A Helical Minibinder Against a Haladaptatus Beta-Helix Protein

The starting design was a 64-residue, three-helix minibinder set against a right-handed parallel beta-helix repeat-containing protein from Haladaptatus. All structures and binding outcomes described here were computed rather than measured.

Target sequence: MINASHVTVNGSGHTIKGRGVTDTTGVLVDNASGVSDVTIHSVRVVRWNRAIHVSNASSVTVRNVSAVRSTEGITVWNSSNVSIEHSRSARNLFGILVDNRSENVDYSTLHYYENQLNSTRGRGQVSS

Starting binder sequence: NNLTEEEKEKFIKEIREIRKDFNSGKIDAEEISEKKNKVMKKMSDEDAEDVIEILIKEKKEEEN

In silico complex, binder last:
Amino acid sequence: MINASHVTVNGSGHTIKGRGVTDTTGVLVDNASGVSDVTIHSVRVVRWNRAIHVSNASSVTVRNVSAVRSTEGITVWNSSNVSIEHSRSARNLFGILVDNRSENVDYSTLHYYENQLNSTRGRGQVSS
Amino acid sequence: NNLTEEEKEKFIKEIREIRKDFNSGKIDAEEISEKKNKVMKKMSDEDAEDVIEILIKEKKEEEN
């Protein structure tokens, strides 16, 4: 769990494999008081309920990561200025989910492979 | 802990309905996540993983 600001998580190309796909979270960014300036990079996150979960955060960068064989690859709740760069979401039930409360979430360089549902956002949101 | 094929099919049908509701706009991203989590938690991790693989294979077969 990343619940502090100004944190960089470098996975060094390693894999974080979960015990299973129910009621588990791989990489969690969250704090009710808010978390800002977090970078997660160079990691594969495999076999979780939520592989990468970002909540109540701002200025988050997810770069060169793979979210794989999970129920939800990447989820972004109530967060702003989130950039998902040169990353992959593969073999998940849901590739990426972004809620209505989140703003300025850029996942234009997220690549999808063999997900049941690749990407979606909260009802009524329009990305430009 | 392991479910029969018939029991897994019941959960697959629930997931299909939740996905259908999302695709039609009846529920949003947070709602689909919550509803799916409630279904998945009723299964062991092993059974839930099987259900996910079945649903992914269905999508691939429809594309072929």

Binder helix 2 lay across the target's Trp77, Phe94 and Glu72. Helix 3 ran from the target loop holding Gly20, Val21 and Thr22, past Leu93, to Glu114 and Gln116, while helix 1 touched target Thr120. Each variant carried mutations in the binder and was compared with the baseline, the best design up to that point.

1. L55Q+K59T altered helix 3, where Leu55 rested on target Leu93 and Lys59 hydrogen-bonded to the backbone of target Gln116. Versus the baseline, this variant was predicted to be the weaker binder. Both new residues hydrogen-bonded to Gln116, and Gln55 still touched Leu93, but the backbone bond was gone. That loss, or a polar amide against a leucine, may have been the cost.

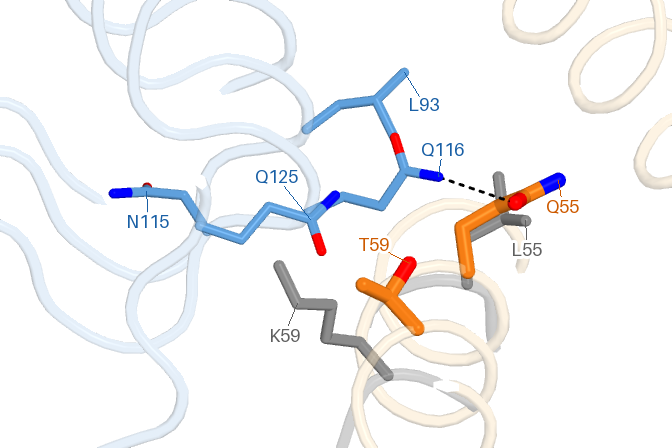
L55Q+K59T is shown near target Leu93 and Gln116, with old side chains gray, new ones orange and target residues blue. Throughout, dashed lines are the polar contacts of just the one model drawn; the text goes by what most predictions agree on, which may be fewer bonds.

2. F22H+K36Y replaced a phenylalanine lying on target Thr120 and a lysine that paired with target Glu72 while touching Thr71, Leu93 and Phe94. Predicted affinity afterward was essentially unchanged. His22 touched target Thr120 and Val126, and Tyr36 retained only Leu93 and Phe94. The salt bridge seemed either dispensable or offset by the new packing.

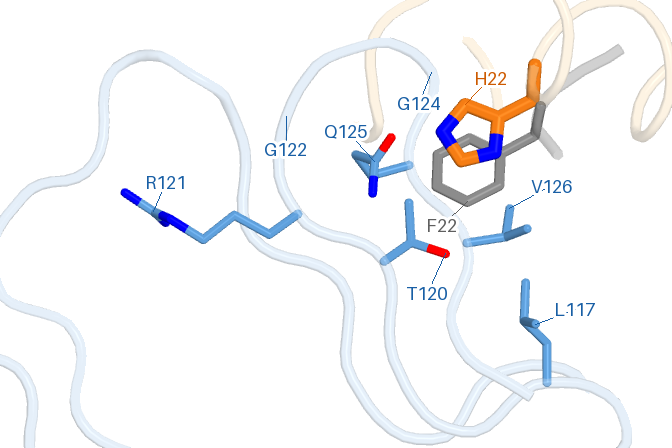
F22H is shown with target Leu117, Thr120 and Val126.

3. K41P+E49Y removed a lysine touching target Asp23 and a glutamate that lay on target Val21 and formed salt bridges with Arg47 and Arg69. Modelled binding dropped. Pro41 and Tyr49 only grazed the target, and binder Asp45 lost its hydrogen bonds to target Thr22. The missing salt bridges were a plausible cause, although proline, which lacks a backbone amide hydrogen, could also have disturbed helix 2.

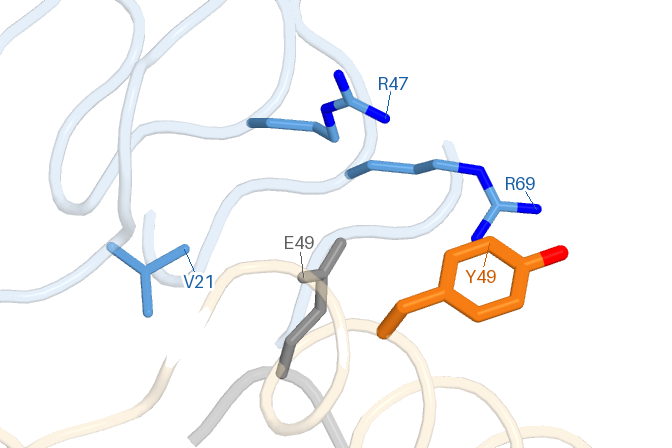
E49Y is shown with target Val21, Arg47 and Arg69.

4. F22R+E49K put positive charges in place of the ring on target Thr120 and the glutamate paired with target Arg47 and Arg69. The variant's predicted affinity sank below the baseline. Arg22 hydrogen-bonded to target Thr120 and the Ser119 backbone, but Lys49 sat near the like charge of Arg47, and binder Asp45 again let go of target Thr22. Repulsion in place of attraction probably outweighed the added contacts.

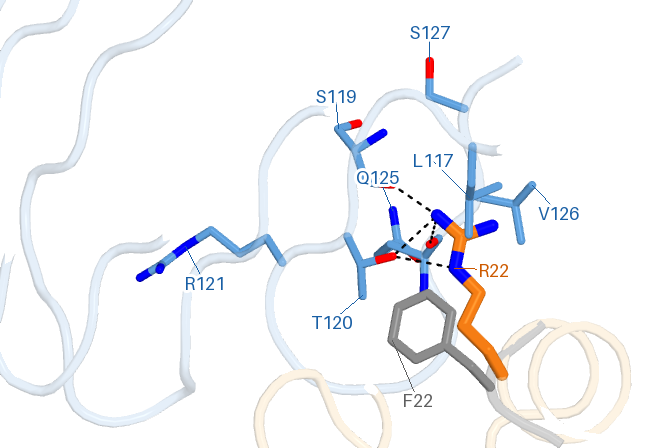
F22R is shown with target Leu117, Ser119, Thr120 and Val126.

5. I15V+E49I shortened an isoleucine that brushed target Leu93 and made the arginine-paired Glu49 hydrophobic. The computed verdict was a loss. Val15 settled on Leu93 and Ile49 on target Val21 and Arg47, while binder Asp45 traded its bonds to target Thr22 for a salt bridge with Arg47. Aromatic, basic and aliphatic replacements had now all accompanied losses, suggesting that position 49 needed its carboxylate, though it was never mutated alone.

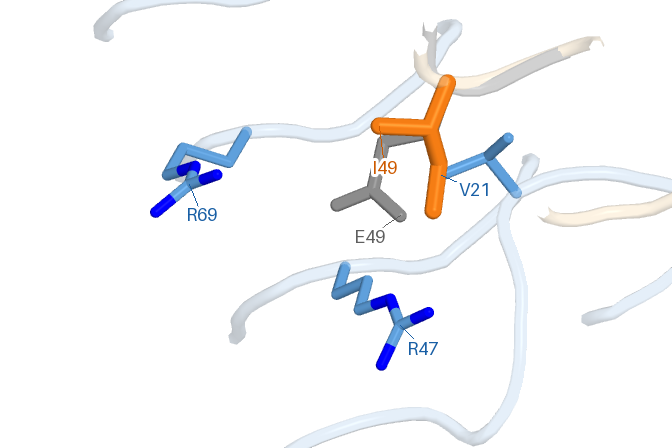
E49I is shown with target Val21, Arg47 and Arg69.

6. E31Y+M43S changed a glutamate paired with target Arg123 and a loop methionine just within reach of target Thr22. Against the baseline, this variant was predicted to bind about equally well. Tyr31 found no lasting partner, and Ser43 stayed marginal. Elsewhere, helix 1 gained packing while helix 3 lost some. Neither original side chain appeared essential.

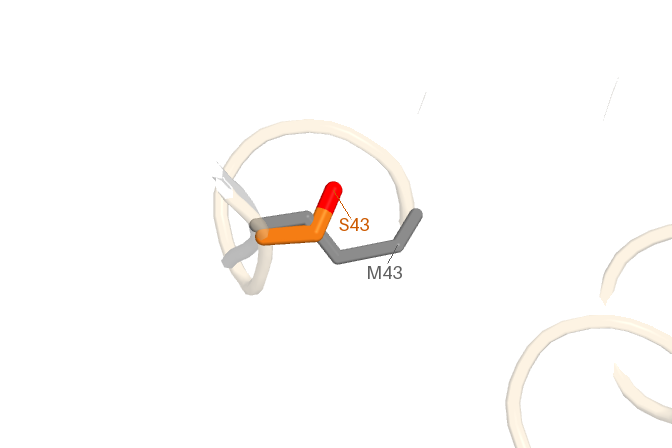
M43S is shown, with no target residue close enough to be drawn.

7. N37F+D45S replaced an asparagine hydrogen-bonded to target Asn49 and an aspartate that bonded to the backbone of target Val21 and Thr22 and to the Thr22 side chain. Predicted affinity was reduced. Phe37 lay against target Asp23 and Asn49 without a hydrogen bond, and Ser45 held Val21 but not Thr22. The thinner hydrogen bonding probably mattered, though either mutation could have been responsible.

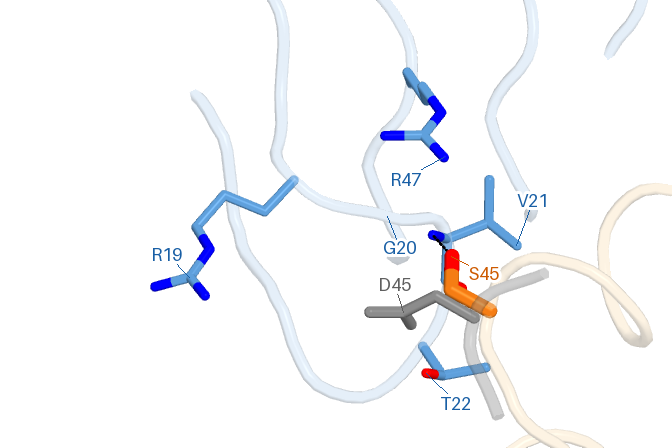
D45S is shown with target Gly20, Val21 and Thr22.

8. K41R+D45E preserved the charges of the lysine beside target Asp23 and the aspartate bonded to target Val21 and Thr22. Modelled binding stayed level. Arg41 formed a salt bridge with Asp23, and Glu45 kept bonds to the Val21 backbone and Thr22 side chain. The loop apparently accepted a longer acid, while the extra ion pair brought no evident net benefit.

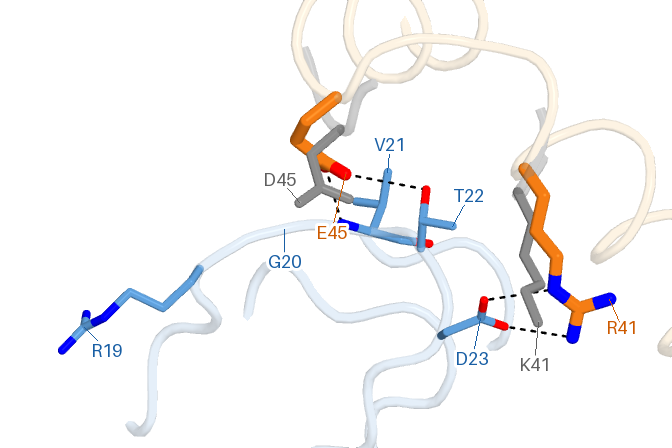
K41R+D45E is shown with the target loop from Arg19 to Asp23.

9. F22Y+I32L added a hydroxyl to the ring on target Thr120 and reshaped the aliphatic residue on target Phe94. The variant's predicted affinity rose above the baseline, and both mutations were carried forward. Tyr22 hydrogen-bonded to the backbone of target Arg121 and lay against Leu117, Thr120 and Arg123. Leu32 stayed on Phe94, and binder Ala29 reached Thr120. Combining ring packing with a backbone bond offered a likely explanation, but a better fit of leucine could not be excluded.

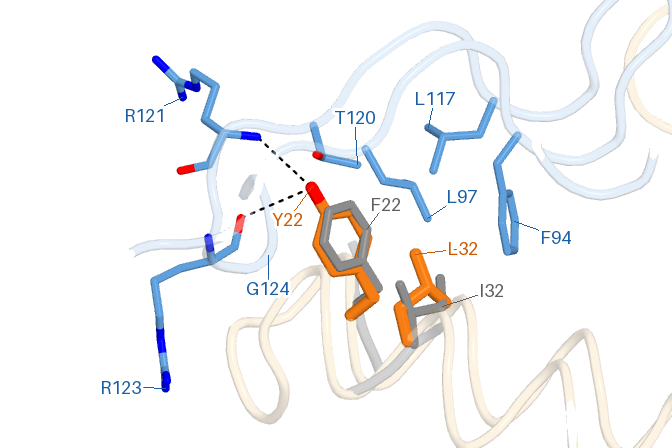
F22Y+I32L is shown with target Phe94, Leu117, Thr120, Arg121 and Arg123.

10. N23F+K59R changed an asparagine with no stable target partner and a lysine that, in the new baseline, only skimmed target Asn115 and Gln116. The prediction came out as a loss. Phe23 reached target Leu117 and Arg59 leaned on Gln116, while binder Ile56 lost contact with target Glu114. These small shifts did not clearly explain the result.

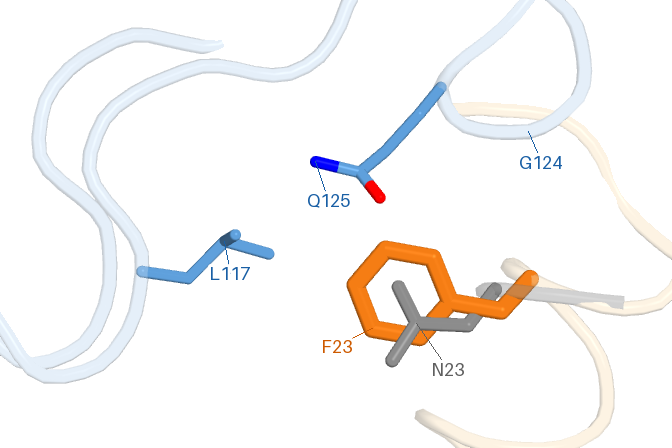
N23F is shown with target Leu117, Gly124 and Gln125.

11. R19E+I56V reversed the charge of binder Arg19, which touched and hydrogen-bonded to target Gln116, and trimmed Ile56, which spanned target Arg91, Glu114 and Gln116. Relative to the baseline, the variant was expected to bind more weakly. Glu19 kept a hydrogen bond but not the packing, and Val56 reached only Glu114. Both shorter side chains probably left the surface less well covered.

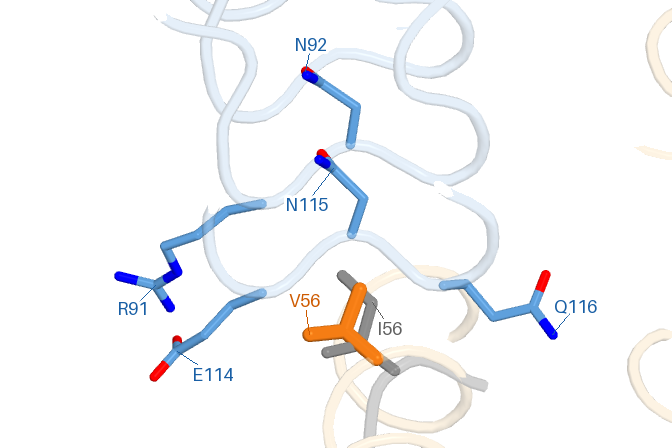
I56V is shown with target Arg91, Glu114 and Gln116.

12. I27W+M40F placed aromatic rings at a loop position without steady contact and at a methionine that lightly touched target Thr22 and Thr71. Computed affinity was about the same. Trp27 made a backbone-to-backbone hydrogen bond with target Gly124, and Phe40 lay on target Thr71 and Leu93. Binder Arg19 and Ala29 lost packing, which may have cancelled these additions.

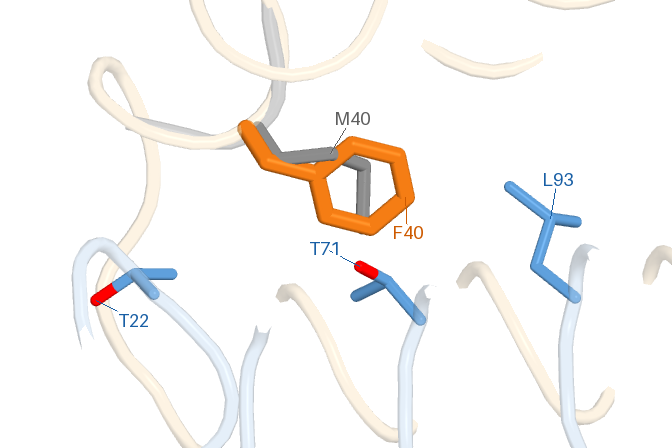
M40F is shown with target Thr22, Thr71 and Leu93.

13. E30R+K36S altered helix 2. Glu30 had rested on target Trp77, paired with Arg101 but close to the like charge of Asp99; Lys36 had bonded to target Glu72 and Asn49 and touched Thr71, Leu93 and Phe94. Modelled binding rose, and this variant became the baseline. Arg30 kept Trp77 and paired with Asp99, now with Arg101 as its like-charged neighbor. Ser36 touched only Phe94, while binder Asn37 gained a bond to Glu72 and binder Lys59 bonded to the backbone of target Asn115 and Gln116. Arginine may have suited the tryptophan and aspartate better, or the small serine may have let the helices settle; the two effects were not separated.

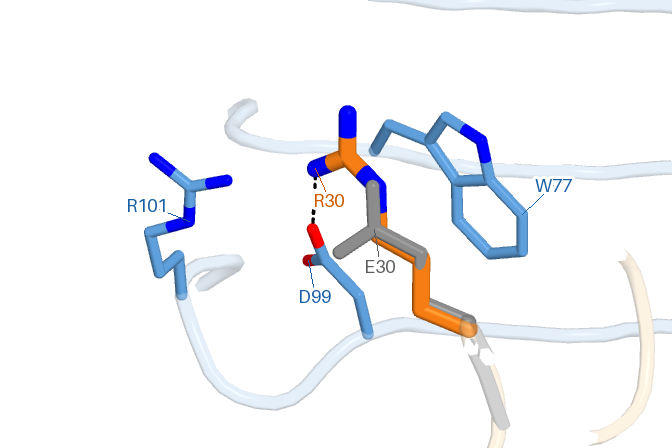
E30R is shown with target Trp77, Asp99 and Arg101.

14. N23F+K59R was applied to this baseline, in which Asn23 still lacked a partner but Lys59 bonded to the backbone of target Asn115 and Gln116. The variant's predicted affinity fell below the baseline. Phe23 again met target Leu117, and Arg59 made only glancing contact. The lost backbone bonds may have contributed, but could not explain variant 10, whose baseline lacked them.

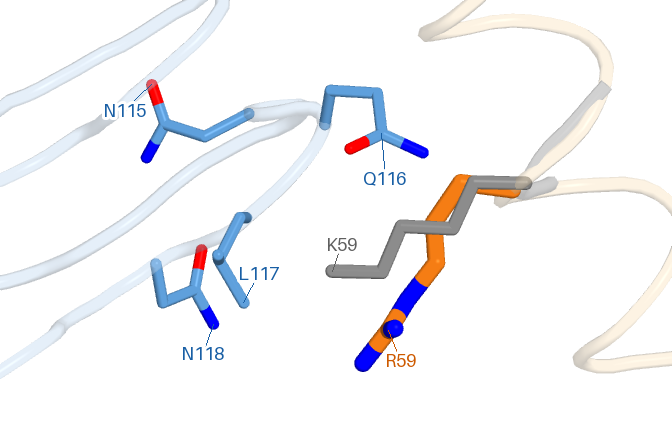
K59R is shown with target Asn115, Gln116, Leu117 and Asn118.

15. E58I+K59R replaced a glutamate with no regular target contact, along with the lysine bonded to target Asn115 and Gln116. The computed verdict was neutral. Ile58 stayed out of the interface, and Arg59 preserved the backbone bonds. Arginine therefore seemed acceptable here, pointing to Phe23, alone or combined with Arg59, as the likelier liability in variants 10 and 14.

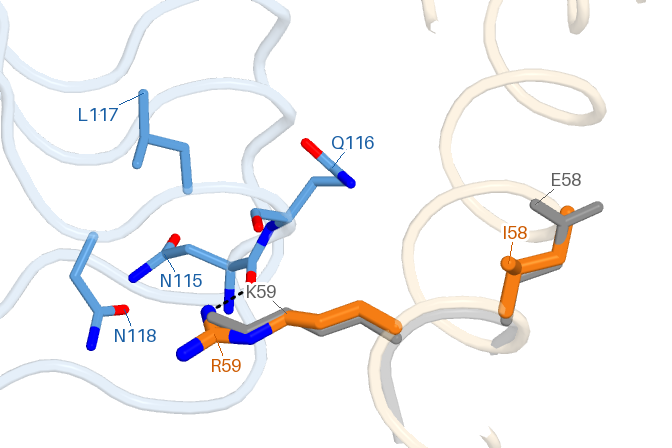
E58I+K59R is shown with the target loop from Asn115 to Asn118.

16. D28E+S33A lengthened a loop aspartate that scarcely reached target Asn100 and removed the hydroxyl of Ser33, which bonded to target Arg50 and Glu72 beside Trp77. Versus the baseline, the variant was predicted to be an equally good binder. Glu28 hydrogen-bonded to Asn100 but approached the like charge of target Asp99, and Ala33 kept only Trp77. Either the serine's bonds were worth little or the new ones compensated.

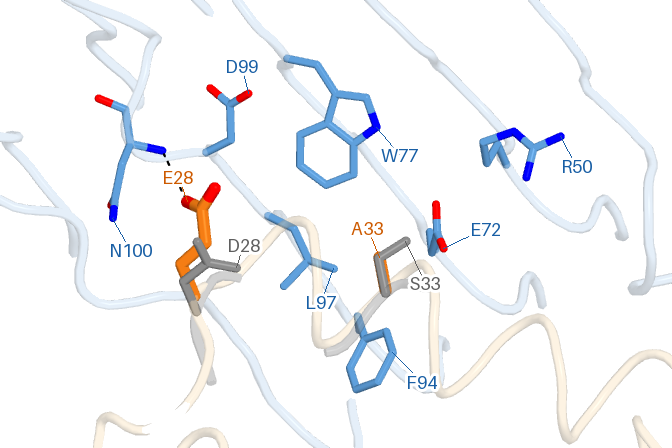
D28E+S33A is shown with target Arg50, Glu72, Trp77, Asp99 and Asn100.

The best design overall was variant 13, which carried F22Y+E30R+I32L+K36S and was predicted to bind far better than the starting design.

Final binder sequence: NNLTEEEKEKFIKEIREIRKDYNSGKIDARELSEKSNKVMKKMSDEDAEDVIEILIKEKKEEEN

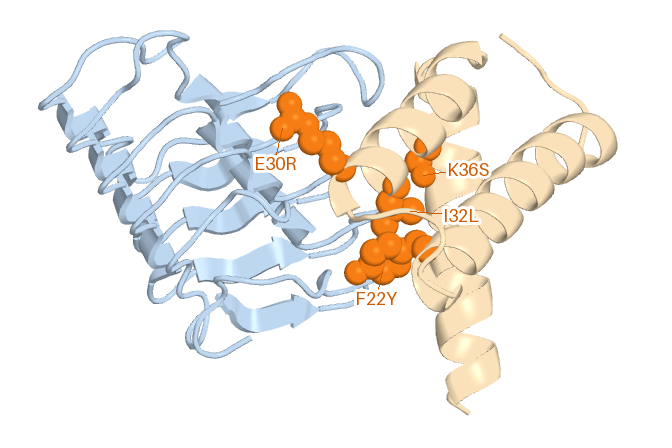
The final complex is shown with the target pale blue, the binder pale orange and the side chains that differ from the start as orange spheres.

On binder helix 3, the predictions favored keeping glutamate at 49 against target Arg47 and Arg69, and an acid of either length at 45 against target Val21 and Thr22. They also favored full-sized aliphatic residues, Leu55 on target Leu93 and Ile56 by target Arg91 and Glu114, with a long basic side chain at 59 to reach the target backbone at Asn115 and Gln116. Binder Ile52 sat on target Val21, Thr71 and Leu93 but was never varied.

On helices 1 and 2, the predicted gains came in pairs: tyrosine at 22, bonding to the target Arg121 backbone, with leucine at 32 on target Phe94; and arginine at 30, against target Trp77 and Asp99, with a small serine at 36. Binder positions 27, 28, 31, 33, 40, 43 and 58 tolerated the mutations tried without net benefit. With the caution that every mutation had a partner, the predictions argued against removing the acids at 45 and 49, shortening 56 or 59, making 55 polar, or placing phenylalanine at 23. Glutamate at 19, phenylalanine at 37 and proline at 41 also remained suspect.